Q: The target is the cyclophilin TM1367-like domain-containing protein from a Candidatus Bathyarchaeota archaeon: MSMDEFEIKIVSEGEELGRFIVKRGFSPRVFHALSNLLPKVGVVSIGNTYVCLNIGLKMGVEKFATDASMGDVGYSPYFQGLVFFTSASSEECRLIRTALIGRMLTPVERLKSLKDGAVVSVLRC

The starting binder is a nanobody: QLQLVESGGGLVQAGGSMRLSCAASRNVEDYQMGWHRQAPGKQRELVAKIMLELTDYADSVKGRFTISRDNTKNTVYLQMNSLKVEDTAVYYCAARLFGEPSWYWGQGTQVTVSS

Predicted complex (target, then binder):
Amino acid sequence: MSMDEFEIKIVSEGEELGRFIVKRGFSPRVFHALSNLLPKVGVVSIGNTYVCLNIGLKMGVEKFATDASMGDVGYSPYFQGLVFFTSASSEECRLIRTALIGRMLTPVERLKSLKDGAVVSVLRC
Amino acid sequence: QLQLVESGGGLVQAGGSMRLSCAASRNVEDYQMGWHRQAPGKQRELVAKIMLELTDYADSVKGRFTISRDNTKNTVYLQMNSLKVEDTAVYYCAARLFGEPSWYWGQGTQVTVSS
Repeated sequence: MSMDEFEIKIVSEGEELGRFIVKRGFSPRVFHALSNLLPKVGVVSIGNTYVCLNIGLKMGVEKFATDASMGDVGYSPYFQGLVFFTSASSEECRLIRTALIGRMLTPVERLKSLKDGAVVSVLRC
Repeated sequence: QLQLVESGGGLVQAGGSMRLSCAASRNVEDYQMGWHRQAPGKQRELVAKIMLELTDYADSVKGRFTISRDNTKNTVYLQMNSLKVEDTAVYYCAARLFGEPSWYWGQGTQVTVSS
């Protein structure tokens, strides 16, 4: 594992739905917390511009983004979880209080098959 | 543990309006609340949901239905305008605490839209 970044995969029913990279430079505190937390189960919540995986991670963040682009990955203290932006987002990004933490390495559209309340695994690669 | 009770259903002519209410037995501010419907012989489908102040709607009802909530009354509403015969269904209130996979359901209220 690199000291500045690592990869995480999302698995549902034995099928990998996506991978993303977390970078220390985006949010060092979230980076550190995730490096020690995984593996975790994530519970899905679907927004208009995002898919969220609640993983029970309670922590504060230093800086919130005002906007996000398709493929951005964030952390929301409101959802206690990871946020995957499926389109450009400004209102939702701000309302859920998003700290950017990385980027999708695979098409984020694959996550759109998930439904509210679905349970997935979140694993370090 | 969480009880949901729907009301407001009934018979309405196409083009008309109706408001459904869902009374919760406790505060549901931290829940995803939603309305689902099931027409005879069809699968239950999501109609509208609200979490925080963010709303989402099925394509078939966008622009016609509005979900809202009053946290002081622990109540969620579905305002249905420009009703069509195909909106005929049993409407269920649903709740899910974010981070939990389990759903709570009401017993449903019948909405019948006549031509």

Where do they meet?

A: The target's site includes strand residues V43 to I46, G117 and V119, loop residues N48, Y78, F79 and D116, and a helical patch around L95. The binder reaches it mainly through CDR2 and CDR3. Numbering is sequential along each chain, not by an antibody scheme. The structures and binding changes all come from modelling each variant's interface, not from measurement.

Q: The first round is T55→P in CDR2, where the threonine makes a backbone hydrogen bond to target N48. Is affinity likely to rise or fall?

A: It is predicted to rise, and this variant becomes the baseline. P55 keeps the same bond, so the contacts don't explain the gain. Proline may steady the loop.

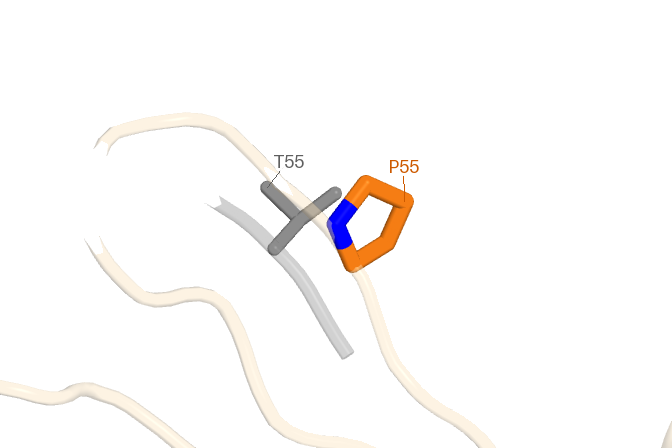
T55→P is shown with the old side chain gray and the new one orange; target residues, blue elsewhere, are too distant to draw. Only one of the repeated predictions is pictured each time, with dashes for its possible hydrogen bonds; the text counts only contacts that most of the models share.

Q: Imagine P55→L together with F98→D. Binder P55 bonds to target N48, and F98, in CDR3, rests against target Y78 and F79. How would affinity compare?

A: Predicted affinity is far lower, and no reliable pose emerges. A charge against aromatic rings or a looser CDR2 could be responsible, but the swaps can't be separated.

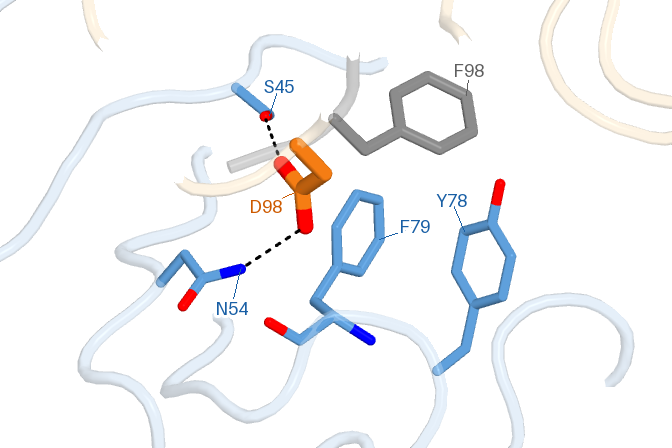
F98→D is shown with target S45, N54, Y78 and F79.

Q: Binder R96, in CDR3, hydrogen-bonds to target S45 and the V44 backbone, touches G117 and forms a salt bridge with D116. What would you expect R96→K to do?

A: It is expected to weaken binding sharply, leaving no dependable pose. Lysine keeps the charge, but probably can't match arginine's branched set of hydrogen-bond donors.

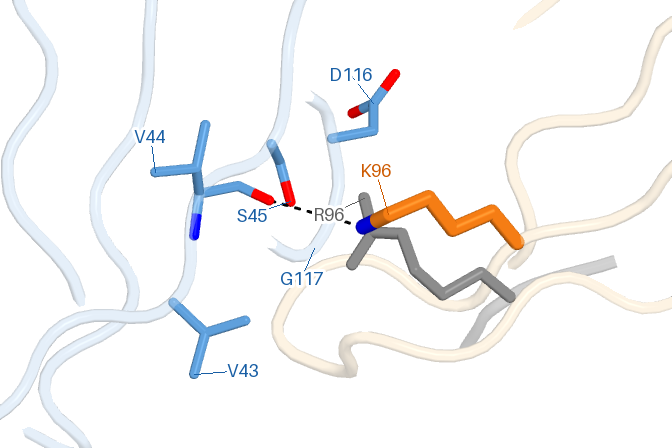
R96→K is shown with target V44, S45 and D116.

Q: Binder P101, in CDR3, lies against target V43 and V119. Would P101→W strengthen the grip?

A: No, the modelled grip is much weaker. The binder's placement becomes uncertain, perhaps because tryptophan is too large to fit against these strands.

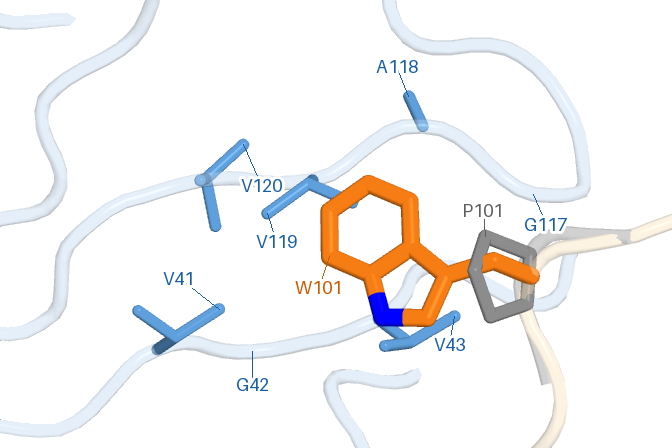
P101→W is laid onto the earlier design's pose, beside target V43, G117 and V119.

Q: R96→F replaces the arginine that bonds to target V44, S45 and D116. True or false: it binds about as well as the baseline?

A: False; it is predicted to bind far worse, with no convincing pose. Phenylalanine offers neither charge nor side-chain hydrogen bonds, which this spot seems to need.

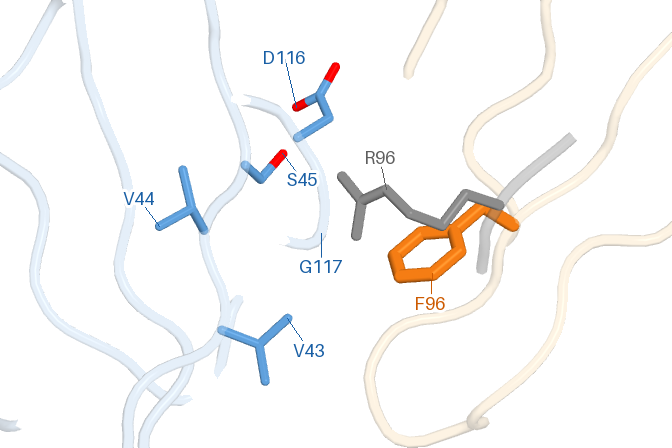
R96→F is shown with target V44, S45 and D116.

Q: If F98→T replaced the ring resting on target Y78 and F79, would the complex be more or less stable?

A: About equally stable in the prediction, so the baseline keeps F98. Threonine still touches target F79 but loses Y78, suggesting that an aromatic ring isn't essential here.

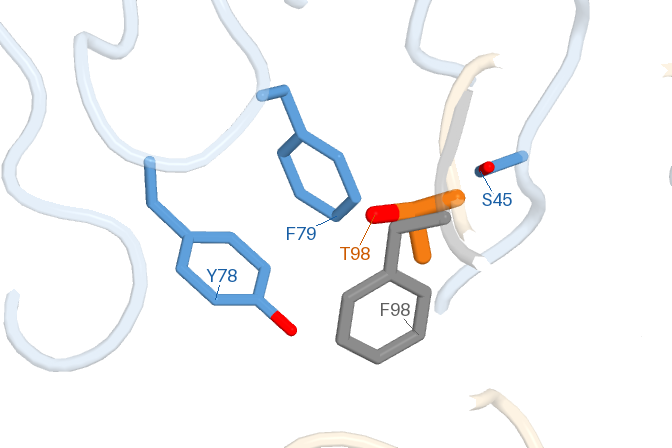
F98→T is shown with target S45, Y78 and F79.

Q: This round pairs D56→N in CDR2 with G99→S in CDR3. D56 touches target N48, while G99 only grazes target V43 and N54. Is a gain or loss of affinity likely?

A: A gain is predicted, and both swaps enter the baseline. N56 adds a hydrogen bond to target N48, while S99 stays peripheral. Binder L52 now meets target I96 and binder P101 meets target G117, though binder Q32 lets go of target D116. The new amide's bond is a plausible cause, but neither swap is tried alone.

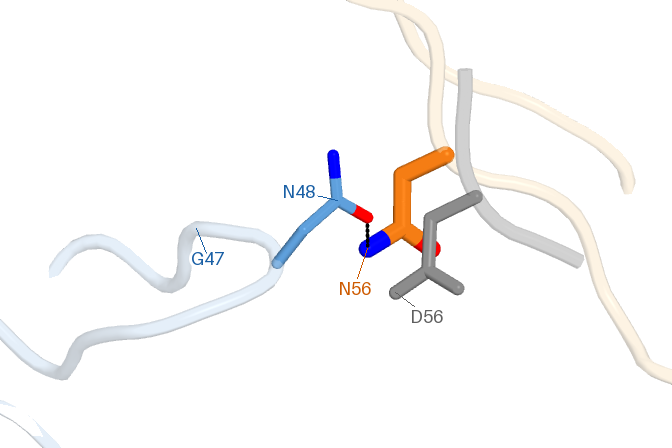
D56→N is shown with target G47 and N48.

Q: Picture the baseline with only P101→D, where proline touches target G117 and V119. How would affinity compare?

A: Computed affinity is much lower. Aspartate keeps only target V119. Binder Q32 regains its bond to target D116, but binder M51 and L52 lose target Y50 and I96, respectively. A carboxylate probably pays to shed water beside the valine.

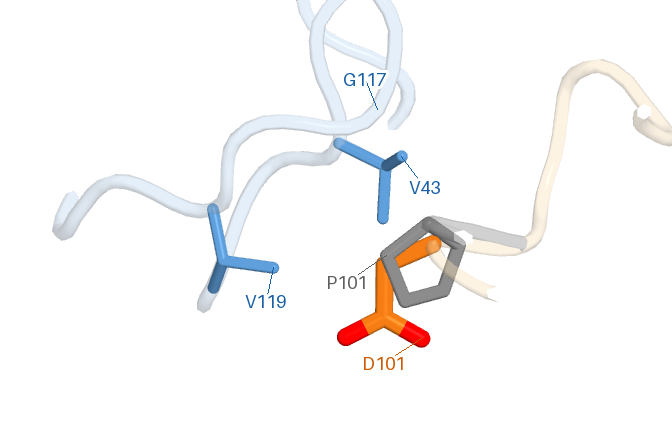
P101→D is shown with target V43, G117 and V119.

Q: Binder N56 touches and hydrogen-bonds to target N48. What should N56→E do to binding, if anything?

A: It is expected to weaken it. Glutamate still touches target N48 but loses the bond, although binder Q32 bonds to target D116 again. A neutral amide seems to suit this position better than an acid.

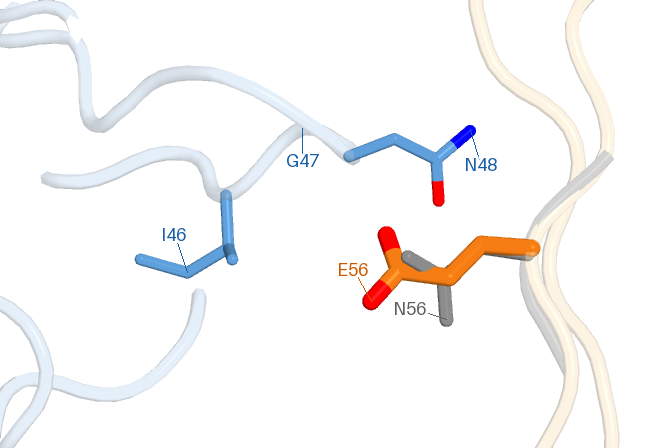
N56→E is shown with target I46, G47 and N48.

Q: Would P101→S, replacing the proline against target G117 and V119, tighten the grip?

A: No, predicted binding stays roughly where it is, and P101 remains. Serine keeps target G117 and gives up V119. Being small and uncharged may matter more than that contact.

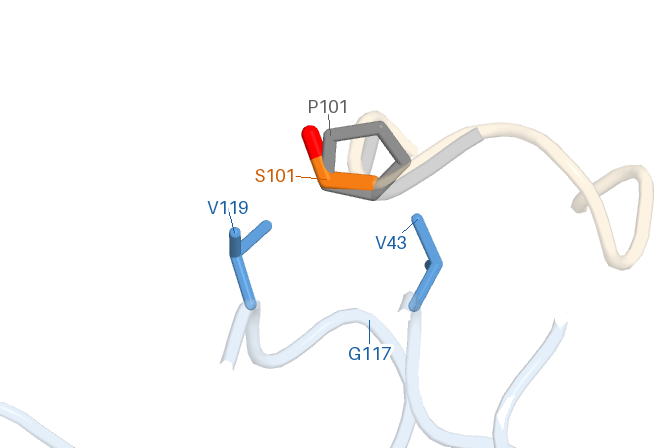
P101→S is shown with target V43, G117 and V119.

Q: N56→S changes the residue bonded to target N48, and P101→G the one touching target G117 and V119. True or false: together they leave binding about equal?

A: False; modelled binding is far worse, and the pose is unreliable. Serine may be too short for the bond, or glycine may slacken CDR3. Either or both could be responsible.

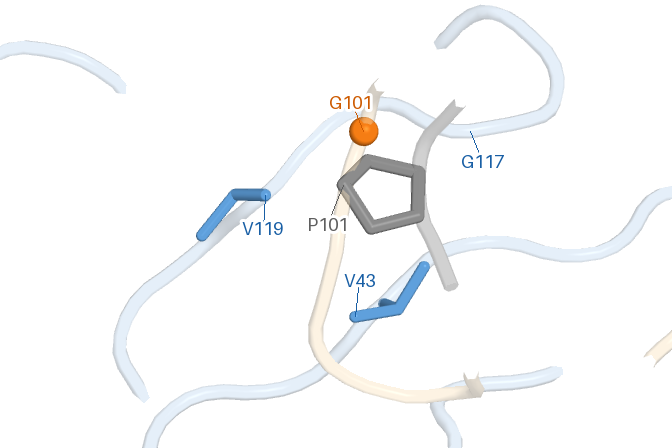
P101→G is shown with target V43, G117 and V119.

Q: With R96→W replacing the arginine bonded to target V44, S45 and D116, is the complex more or less stable?

A: Much less stable, as computed. Tryptophan lies against target V43, V44, S45 and G117, but makes none of arginine's bonds. Other contacts shift too, with binder P101 leaving target G117 and V119. Packing apparently can't substitute for the polar network.

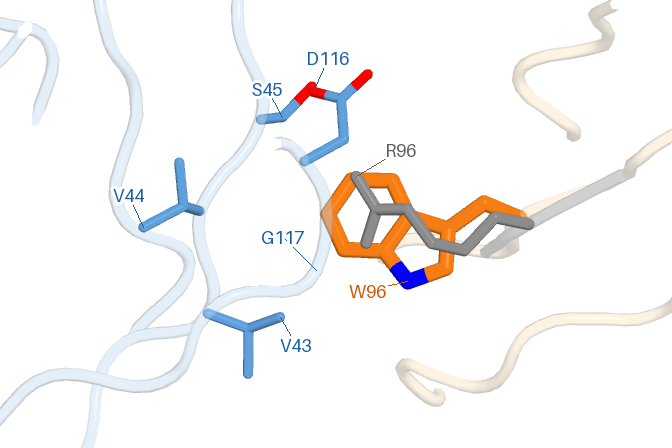
R96→W is shown with target V43, V44, S45, D116 and G117.

Q: Take P55→M, at the backbone bond to target N48, with R96→E, at the salt bridge to target D116. Is affinity likely to be gained or lost?

A: A large loss is predicted, without a trustworthy pose. Glutamate would probably repel target D116, though the methionine's share is unknown.

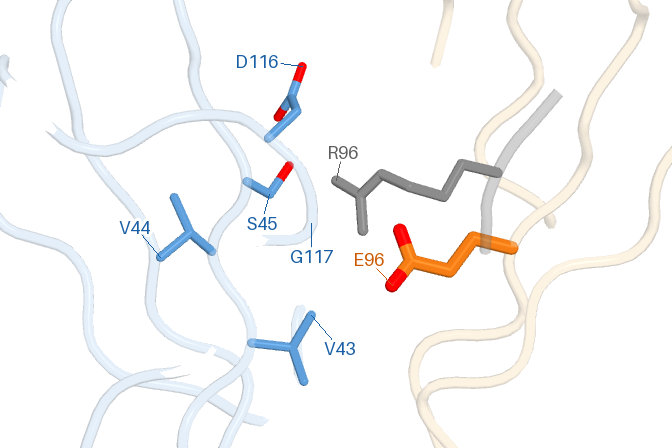
R96→E is shown with target V44, S45 and D116.

Q: Suppose the only swap is M51→I in CDR2, where methionine touches target Y50 and F79. How does affinity compare?

A: Predicted affinity is higher, and I51 joins the baseline. It keeps target F79 and trades Y50 for Y78. Binder E53 also reaches target L95, and binder F98 reaches target S45. The stiffer, branched side chain may fit the aromatic pair more snugly.

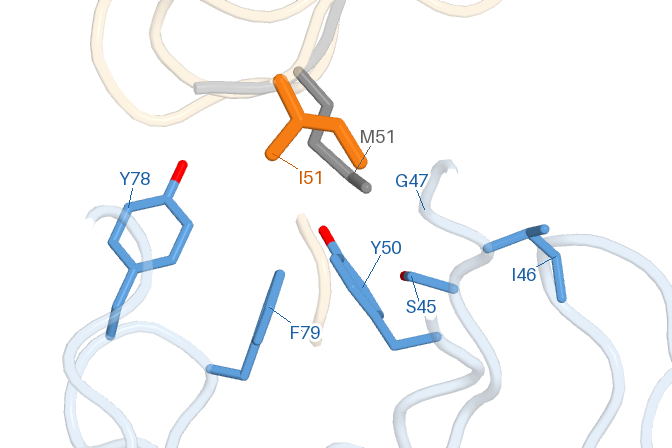
M51→I is shown with target Y50, Y78 and F79.

Q: Binder L52, in CDR2, contacts target Y78 and L95, and binder P101 contacts target G117 and V119. What do you expect from L52→I with P101→H?

A: Much weaker predicted binding. I52 keeps both contacts and adds target I96, while H101 loses target G117. Given the earlier swaps at 101, histidine is the likelier cause, but this round doesn't isolate it.

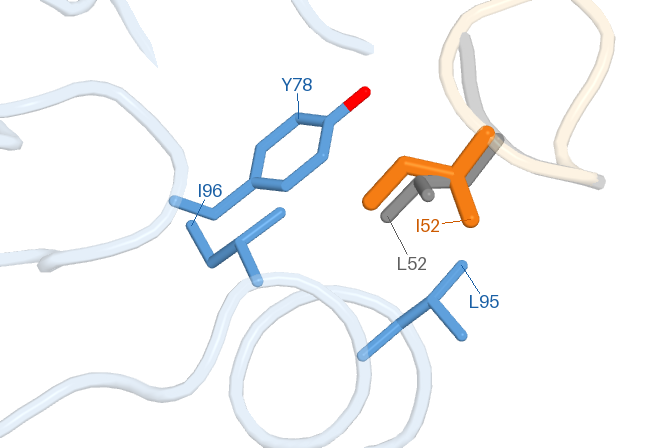
L52→I is shown with target Y78, L95 and I96.

Q: Would L52→I alone, at that contact with target Y78 and L95, strengthen the grip?

A: No, modelled binding is about unchanged, so L52 stays. Isoleucine again adds target I96, to no evident benefit. That points to histidine as the problem in the previous pair.

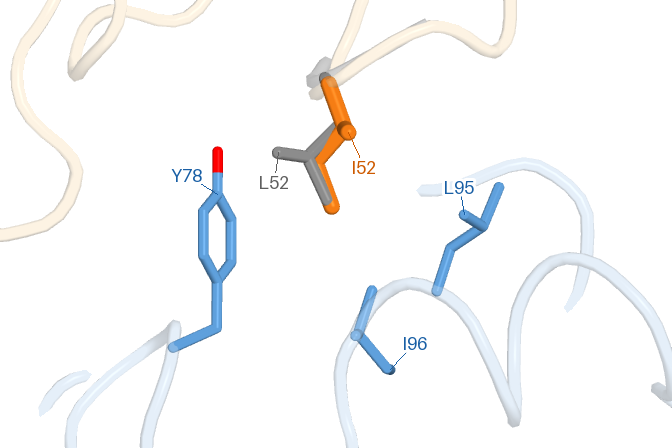
L52→I is shown beside target Y78, L95 and I96.

Q: F98→Q replaces the ring touching target S45, Y78 and F79. True or false: variant and baseline bind about equally?

A: False; the variant is predicted to bind worse. Glutamine hydrogen-bonds to target S45 and keeps F79, but loses Y78. Binder E53 leaves target L95, while binder Q32 bonds to target D116. Threonine also loses Y78, without penalty in an earlier baseline, so glutamine's longer polar side chain may be the trouble.

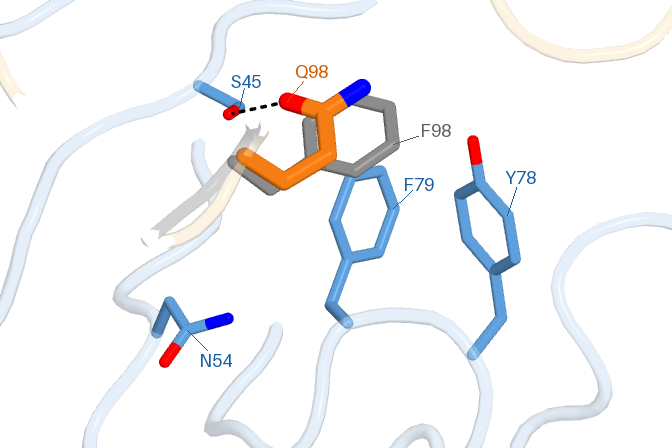
F98→Q is shown with target S45, N54, Y78 and F79.

Q: If P101→L goes in where proline meets target G117 and V119, is the complex more or less stable?

A: Far less stable by prediction, with no well-defined pose. Leucine is nonpolar, so its size or the loss of proline's compact shape is the likelier difficulty.

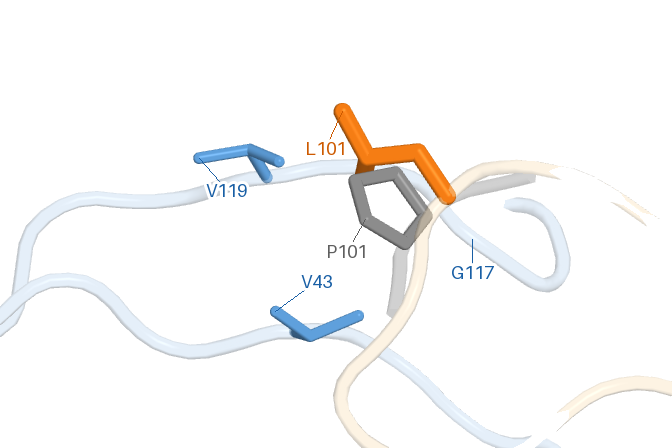
P101→L is shown with target V43, G117 and V119.

Q: Which design ranks best overall?

A: The one carrying M51→I, T55→P, D56→N and G99→S, which is predicted to bind far better than the start and has a confidently modelled interface: QLQLVESGGGLVQAGGSMRLSCAASRNVEDYQMGWHRQAPGKQRELVAKIILELPNYADSVKGRFTISRDNTKNTVYLQMNSLKVEDTAVYYCAARLFSEPSWYWGQGTQVTVSS

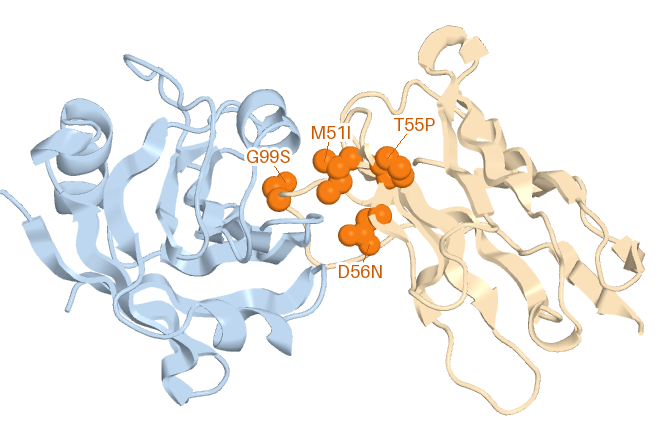
The final complex is shown with the target pale blue, the binder pale orange and the side chains that differ from the start as orange spheres.

Q: What does this target want from a binder?

A: Above all, the predictions favor arginine at 96, bonding to target V44, S45 and D116. Every replacement tried fares far worse, even lysine. Binder K49 and W103 also engage target D116, and binder L54 lies along the helix, though no swap probes them.

In CDR2 they favor isoleucine at 51 against target Y78 and F79, and leucine or isoleucine at 52 against Y78 and L95. Beside target N48 they favor proline at 55 and asparagine at 56, where glutamate does worse.

In CDR3, position 98 takes phenylalanine and tolerates threonine, while glutamine is disfavored and aspartate is suspect. Position 101 does best with something small and uncharged, proline or serine. Bulky or acidic side chains are the ones to avoid there, and glycine, seen only alongside another swap, remains doubtful.